A binder for this site has to cover exposed aromatic and aliphatic side chains while also accommodating lysines, arginines and the polar backbone of loops. The target is a DUF1905 domain-containing protein from the Terrabacteria group, and the binder is an antibody Fv. All structures and binding effects described here are computed predictions, not laboratory measurements.

Target sequence: MTLTFSGRLWYWAGPAPWYFISVPPEQCHDLHAASRLVSYGWGMMPVRARIGDTTWKTSLFPQEDRYIVPIKASIRKAERLQQDDEVTVQLAMRS

Starting Fv: VH: QVQLVQSGAEVKKPGASVKVSCKAFGYTFYWSLIHWVRQAPGQGLEWVGWIVALSGETNYAQKFQGRVTMTRDTSISTAYMELSRLRSDDTAVYYCARDDLPDPDDHIWGQGTMVTVSS VL: DIQMTQSPSSVSASVGDRVTIACRASESISIDLNWYQQRPGKAPQLLIYATDWLMSGVPSRFSGSGSGTDFTLTINSLQPEDFATYYCQQWLNGIYTFGGGTKLEIK

A model of the two together, with the target as the first chain:
């Protein structure tokens, strides 16, 4: 399954600061169905992500009834991303 | 770069408890899923449970429900596994292992802790 | 609970051989299966995540395949350092179960 969406890059300043992009609510339905098959129980879901020309492996984090995509520093540097940018993300899930 | 260092070997009598520690070196502890896995001498691997470092959420294998407690102290990047009412068949090497939730390629194991339960 | 059956329990092979290790789940686990290598006297290491994702640093002679209930680890062109015990592990619904292991003996 492949999803494409755009979202704002936002910063979480918690105990372990990190950058995320939230999956739009309308596409989380498909992810909830997939999570029952591949990661149900602890909620993380393995994905291959792409922004621009950069592809990497990561896991989707559950947040309430949505999912968020962690965006590590090497990806942000490669694609010149800044906080609050609107970013187009492609996700590829297995099975 | 990231290491898991476990506490030293323990010798216990049946009925006692043991608490094994697993200290992470690195700033990624919060994003860790810490597993505990044991291996009795000459036998295979057996999953005991996991703890999510950030939330403290746990999940235990059914076999250990009621006897195992997993905790963590995020201020010192340390996870703990306590096993109570020890029996001789709890004699094993106990490993901690970390999955880095944002980056699955960052998977590492501790060196193991031998726990011996004998009269 | 999901049971994991590995076969064979041991295998003897020569350097350069192709070795295939099978793992079967008692019910469908989709692709929620990992492969571990444990060398004698050492902690296990994750080789393959989610059926076929080679971990960083794992030689390309290792590969994984399968889905549902039947999974395979393949080692092409066996090397002396591949002498180890291999474990599959399912993680459906956040409950983890190891297979019984396959001991690979070189020679």

Binder residues carry H: or L: for the heavy or light chain, numbered sequentially along each, and target residues have no prefix. Each mutant is built on and compared with the baseline, the best design so far.

## Mutant 1: L:D52G

L:D52, in CDR-L2, forms a salt bridge with R94. What does L:D52G do to affinity for the target?

It leaves predicted affinity about the same, so the baseline stays. Glycine makes no lasting target contact. Elsewhere, L:Y49 gains a hydrogen bond to Y40 and H:W31 loses W18. The salt bridge may be worth little, or these shifts may offset its loss.

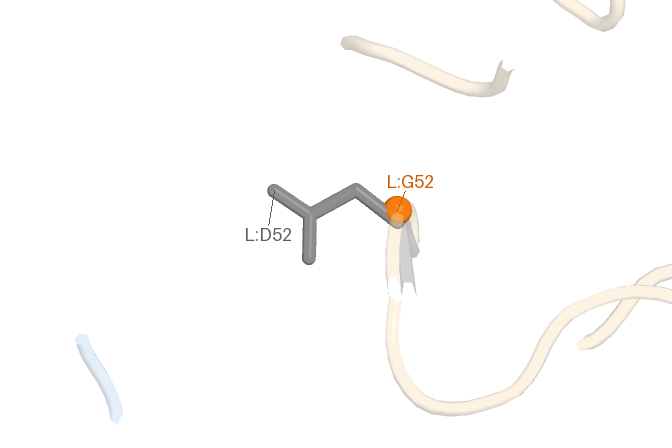
L:D52G, with the old binder laid onto the new pose, old residue in gray and new in orange; target residues, blue in close-ups, are too distant to appear. Here and below, any dashes link polar atoms that lie close in one sampled model; the text counts only contacts that most of the models share.

## Mutant 2: L:S30T

L:S30, in CDR-L1, grazes L37 and V38. What is L:S30T likely to do to binding?

Likely nothing, the prediction says, and serine stays. Threonine finds no steady partner, and L:W53 loses its packing against R94. The extra methyl group apparently covers nothing useful.

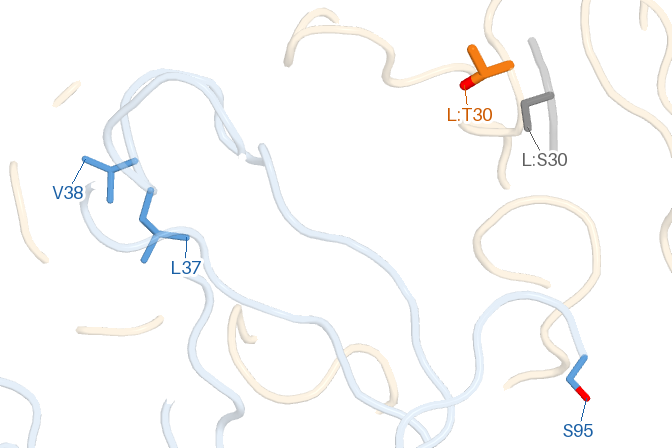
L:S30T with target residues L37, V38 and S95.

## Mutant 3: H:P102L/L:D32N

H:P102, in CDR-H3, rests against W18, F61 and P70, and its backbone hydrogen-bonds to T58. L:D32, in CDR-L1, brushes L37, V38 and S39. With H:P102L/L:D32N, is binding tightened or loosened?

Tightened, by the look of the model, and both mutations enter the baseline. Leucine keeps proline's contacts, while asparagine skims only L37 and V38. L:I31 picks up V38, and H:W31 loses W18. Leucine may fill the hydrophobic patch better, or a neutral amide may be easier to bury than a carboxylate, but neither mutation can be credited alone.

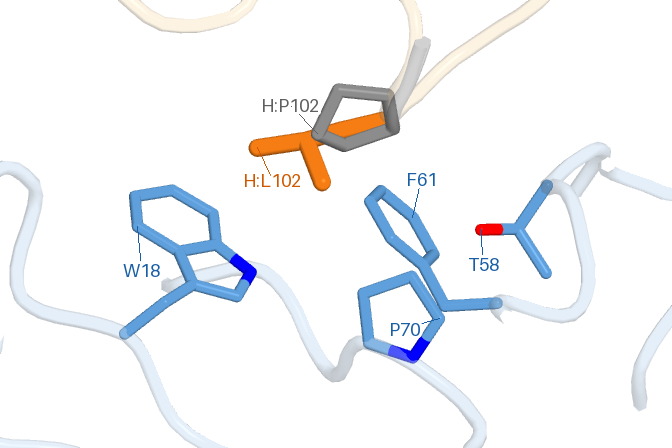
H:P102L with target residues W18, T58, F61 and P70.

## Mutant 4: L:I31Y

L:I31, in CDR-L1, lies against V38, R94 and S95. How does L:I31Y stack up against the baseline?

Roughly level in predicted binding, so it is not carried forward. Tyrosine retains only R94. A ring against arginine may compensate for the two partners lost.

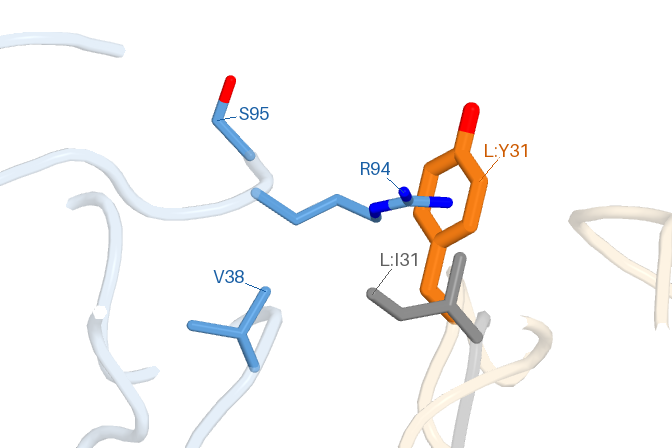
L:I31Y with target residues V38, R94 and S95.

## Mutant 5: L:S30W

L:S30 now makes only a glancing contact with L37. After L:S30W, how well does the Fv bind?

About as well as before, by prediction, and the baseline holds. The indole packs against L37 and V38, but the H:L102 backbone loses its hydrogen bond to T58. Gain and loss may cancel.

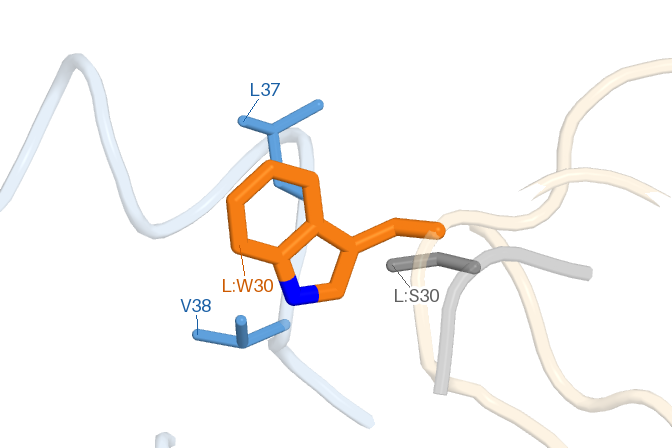
L:S30W with target residues L37 and V38.

## Mutant 6: H:D105Q

H:D105, in CDR-H3, lies against K57 and forms a salt bridge with it. Would dropping H:D105Q from the panel mean missing a better binder?

No, it is predicted to bind about the same, and aspartate stays. Glutamine only just reaches K57, while L:W53 gains packing on P46. The charge pair seems dispensable, perhaps because its attraction barely repays the cost of shedding water.

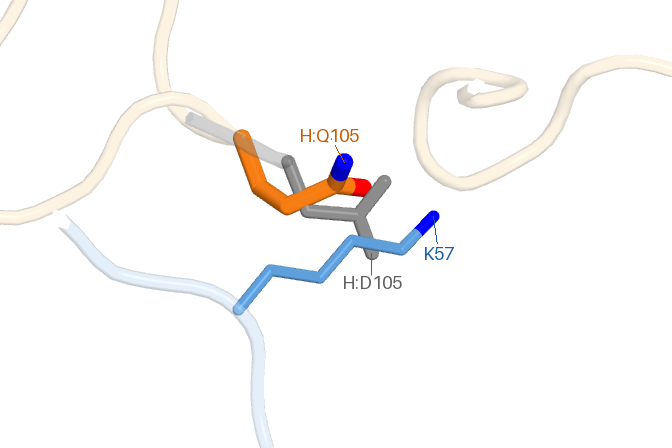
H:D105Q with target residue K57.

## Mutant 7: L:S30E

L:S30 still only grazes L37. What does L:S30E do to affinity?

Computed affinity is essentially unchanged, and the baseline stays. Glutamate packs against L37 but forms no salt bridge, so its charge probably goes unused.

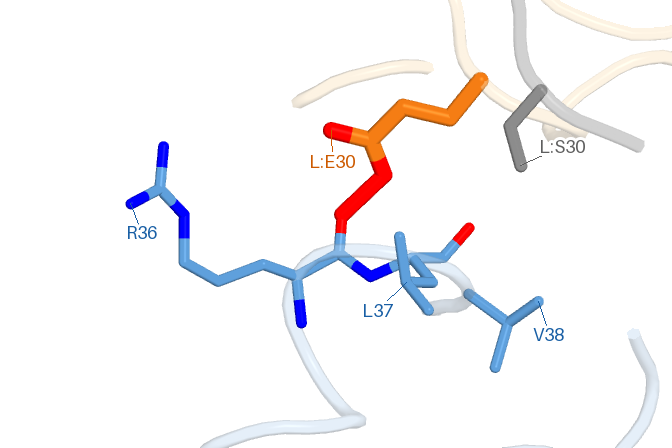
L:S30E with target residues R36, L37 and V38.

## Mutant 8: H:P104Y

H:P104, in CDR-H3, sits against K57 and T58. What is H:P104Y likely to do to binding?

Little or nothing is expected, so proline remains. Tyrosine keeps both contacts, adds packing on Y40 and P46, and hydrogen-bonds to Y40 and S59. H:L33 also reaches Y40, and the H:L101 backbone bonds to S59. These richer contacts do not explain the level result.

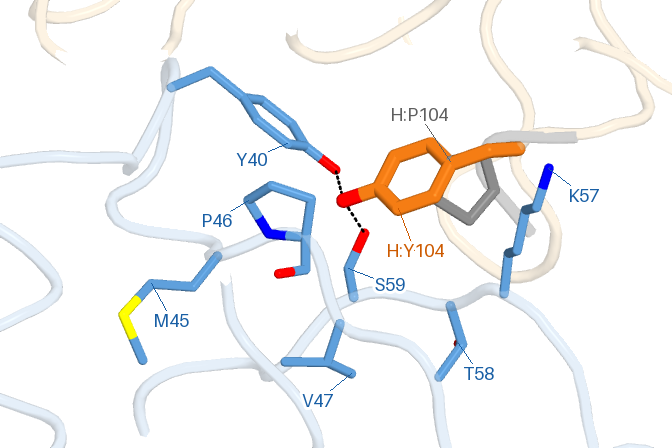
H:P104Y with target residues including Y40, P46, K57, T58 and S59.

## Mutant 9: L:W91F

L:W91, in CDR-L3, covers S39 and Y40 in a target loop. Does L:W91F tighten or loosen binding?

Seemingly neither, in the model, and the baseline holds. Phenylalanine covers the same residues, suggesting that a single ring suffices for this packing.

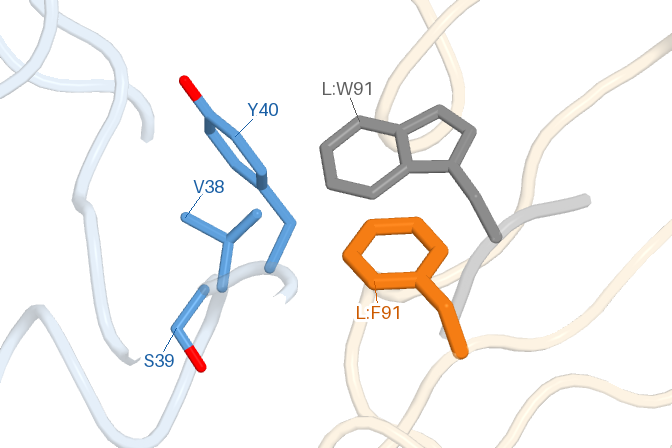
L:W91F with target residues V38, S39 and Y40.

## Mutant 10: L:W91Y

The baseline still has L:W91 against S39 and Y40. After L:W91Y, how well does the Fv bind?

Better than before, by prediction, and this becomes the baseline. Tyrosine keeps both partners. L:N32 gains a hydrogen bond to the S39 backbone, and L:W53 replaces L:Y49 against P46. Since phenylalanine is level, the hydroxyl probably matters, perhaps indirectly, as it shows no hydrogen bond to the target.

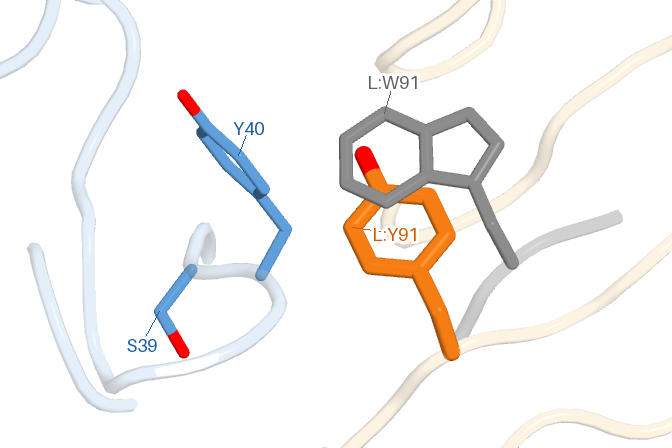
L:W91Y with target residues S39 and Y40.

## Mutant 11: L:I31Y

In this baseline, L:I31 touches V38 and R94. How does L:I31Y compare on binding here?

It is predicted to come out ahead, and is carried forward. Tyrosine packs against L37 and R94, and its backbone hydrogen-bonds to that of L37. The backbones of H:D100 and H:L101 gain bonds to Y40. Meanwhile H:L102 loses F61, H:P104 loses K57, and L:S30 loses a bond to the L37 backbone. Only L:W91Y separates this sequence from mutant 4, so the benefit appears to depend on L:Y91, possibly through how the target loop is seated.

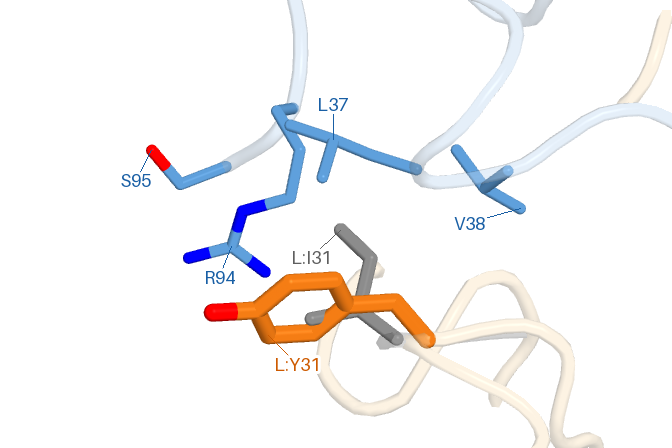
L:I31Y with target residues L37, V38, R94 and S95.

## Mutant 12: L:S30M

L:S30 now packs against L37, in a target helix. Would leaving out L:S30M mean missing a better binder?

Yes, its predicted binding is better, and it joins the baseline. Methionine has the same partner, so the contacts alone do not explain the gain. A flexible nonpolar chain may fit leucine well, although threonine, tryptophan and glutamate come from earlier baselines and are not directly comparable.

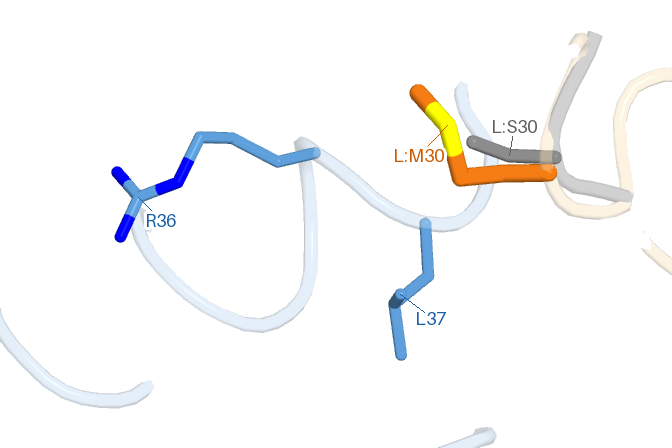
L:S30M with target residues R36 and L37.

## Mutant 13: H:Y30L/L:W53F

H:Y30, in CDR-H1, rests on P15 and A16. L:W53, in CDR-L2, spans the strand residues P46, V47 and K57. What does H:Y30L/L:W53F do to affinity?

It lowers predicted affinity sharply, and neither mutation is kept. Leucine retains P15 and A16, but phenylalanine trades all of tryptophan's partners for R48. L:Y96 loses its hydrogen bond to the G41 backbone, though H:L54 gains W42 and H:D103 forms a salt bridge with K72. Losing the broad indole is a plausible cause, but H:Y30L may contribute too.

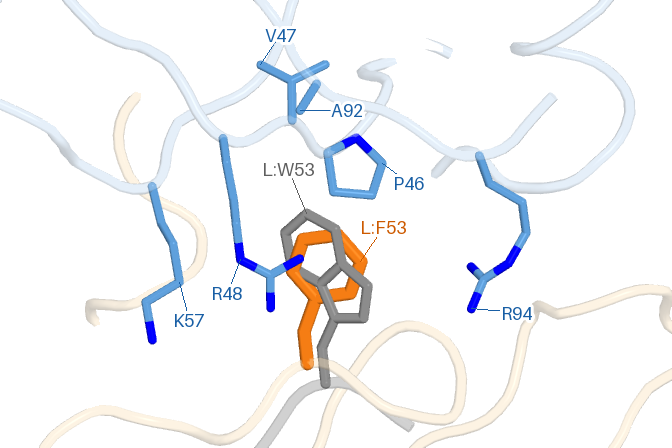
L:W53F with target residues including P46, V47, R48 and K57.

## Mutant 14: L:N32K

L:N32 hydrogen-bonds to the backbones of L37 and S39 and packs against V38. What is L:N32K likely to do to binding?

It is predicted to diminish it greatly, so asparagine stays. Lysine bonds to S39 and the R36 backbone and lies along L37, V38 and S39. However, Y40 loses its bond to the H:L101 backbone and its packing with H:P104, and L:Y91 loses V38. The long, charged chain probably unsettles a loop that the short amide fits.

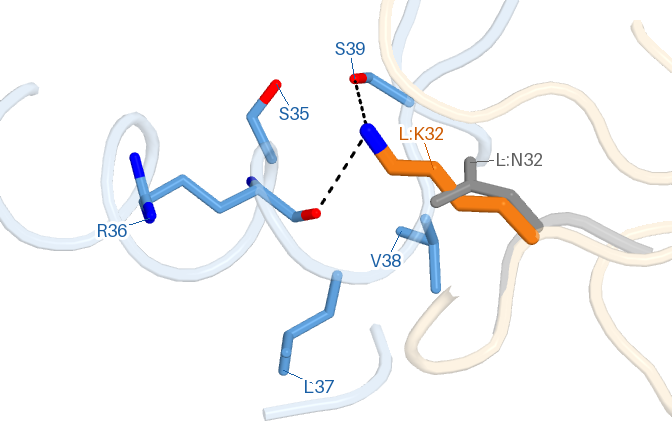
L:N32K with target residues S35 through S39.

## Mutant 15: H:L54M

H:L54, in CDR-H2, touches W12. With H:L54M, is binding tightened or loosened?

Tightened, according to the model, and the mutation is kept. Methionine lies against W42 and F61. H:Y30 takes up W12, H:D99 meets Y40, and H:L101 reaches W42. An unbranched chain may settle more easily among these aromatic rings.

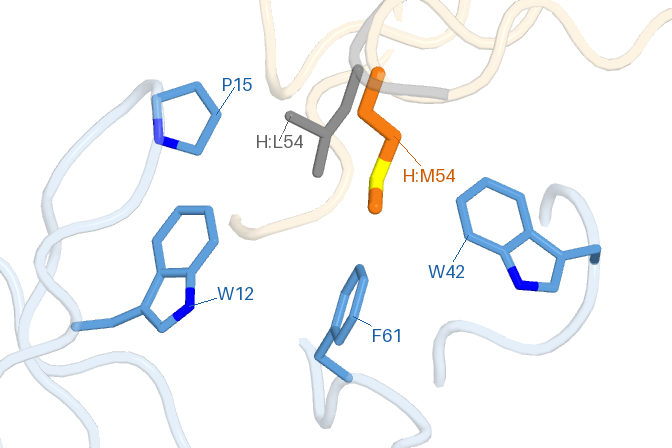
H:L54M with target residues W12, P15, W42 and F61.

## What the predictions favor

The best design overall is mutant 15, carrying H:L54M/H:P102L/L:S30M/L:I31Y/L:D32N/L:W91Y. It is predicted to bind far better than the start, and its interface is modelled with confidence.

Final Fv: VH: QVQLVQSGAEVKKPGASVKVSCKAFGYTFYWSLIHWVRQAPGQGLEWVGWIVAMSGETNYAQKFQGRVTMTRDTSISTAYMELSRLRSDDTAVYYCARDDLLDPDDHIWGQGTMVTVSS VL: DIQMTQSPSSVSASVGDRVTIACRASESIMYNLNWYQQRPGKAPQLLIYATDWLMSGVPSRFSGSGSGTDFTLTINSLQPEDFATYYCQQYLNGIYTFGGGTKLEIK

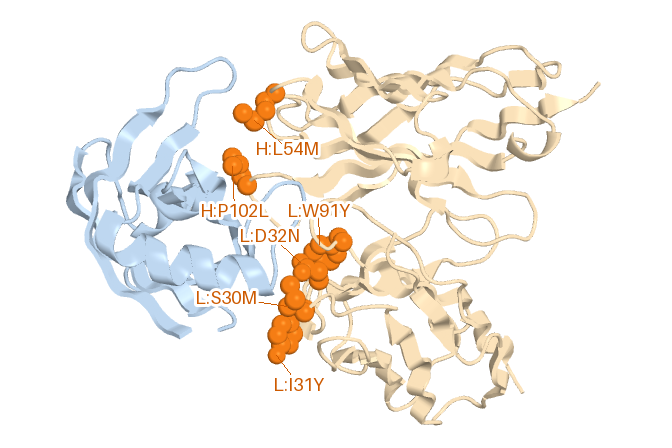
The final complex, with the target pale blue, the binder pale orange and side chains that differ from the start as orange spheres.

On the heavy chain, the predictions favor nonpolar cover for the target's W12, W18, F20, W42 and F61. The aromatic H:Y30 and H:W31 supply it together with the aliphatic H:M54, H:L101 and H:L102, while the CDR-H3 backbone hydrogen-bonds to Y40, T58 and S59.

On the light chain, they favor a close fit along L37 to G41: methionine at L:30, tyrosines together at L:31 and L:91, a short neutral amide at L:32, and L:Y96 bonding to the target backbone. Tryptophan at L:53 covers the strand surface around P46.

The changes to avoid are lysine at L:32 and the paired shrinking of H:Y30 and L:W53. The salt bridges from L:D52 and H:D105 each appear dispensable on the baseline tested, and extra contacts, as with H:P104Y, need not improve predicted binding. A mutation that makes no difference on one baseline can still help once another position changes.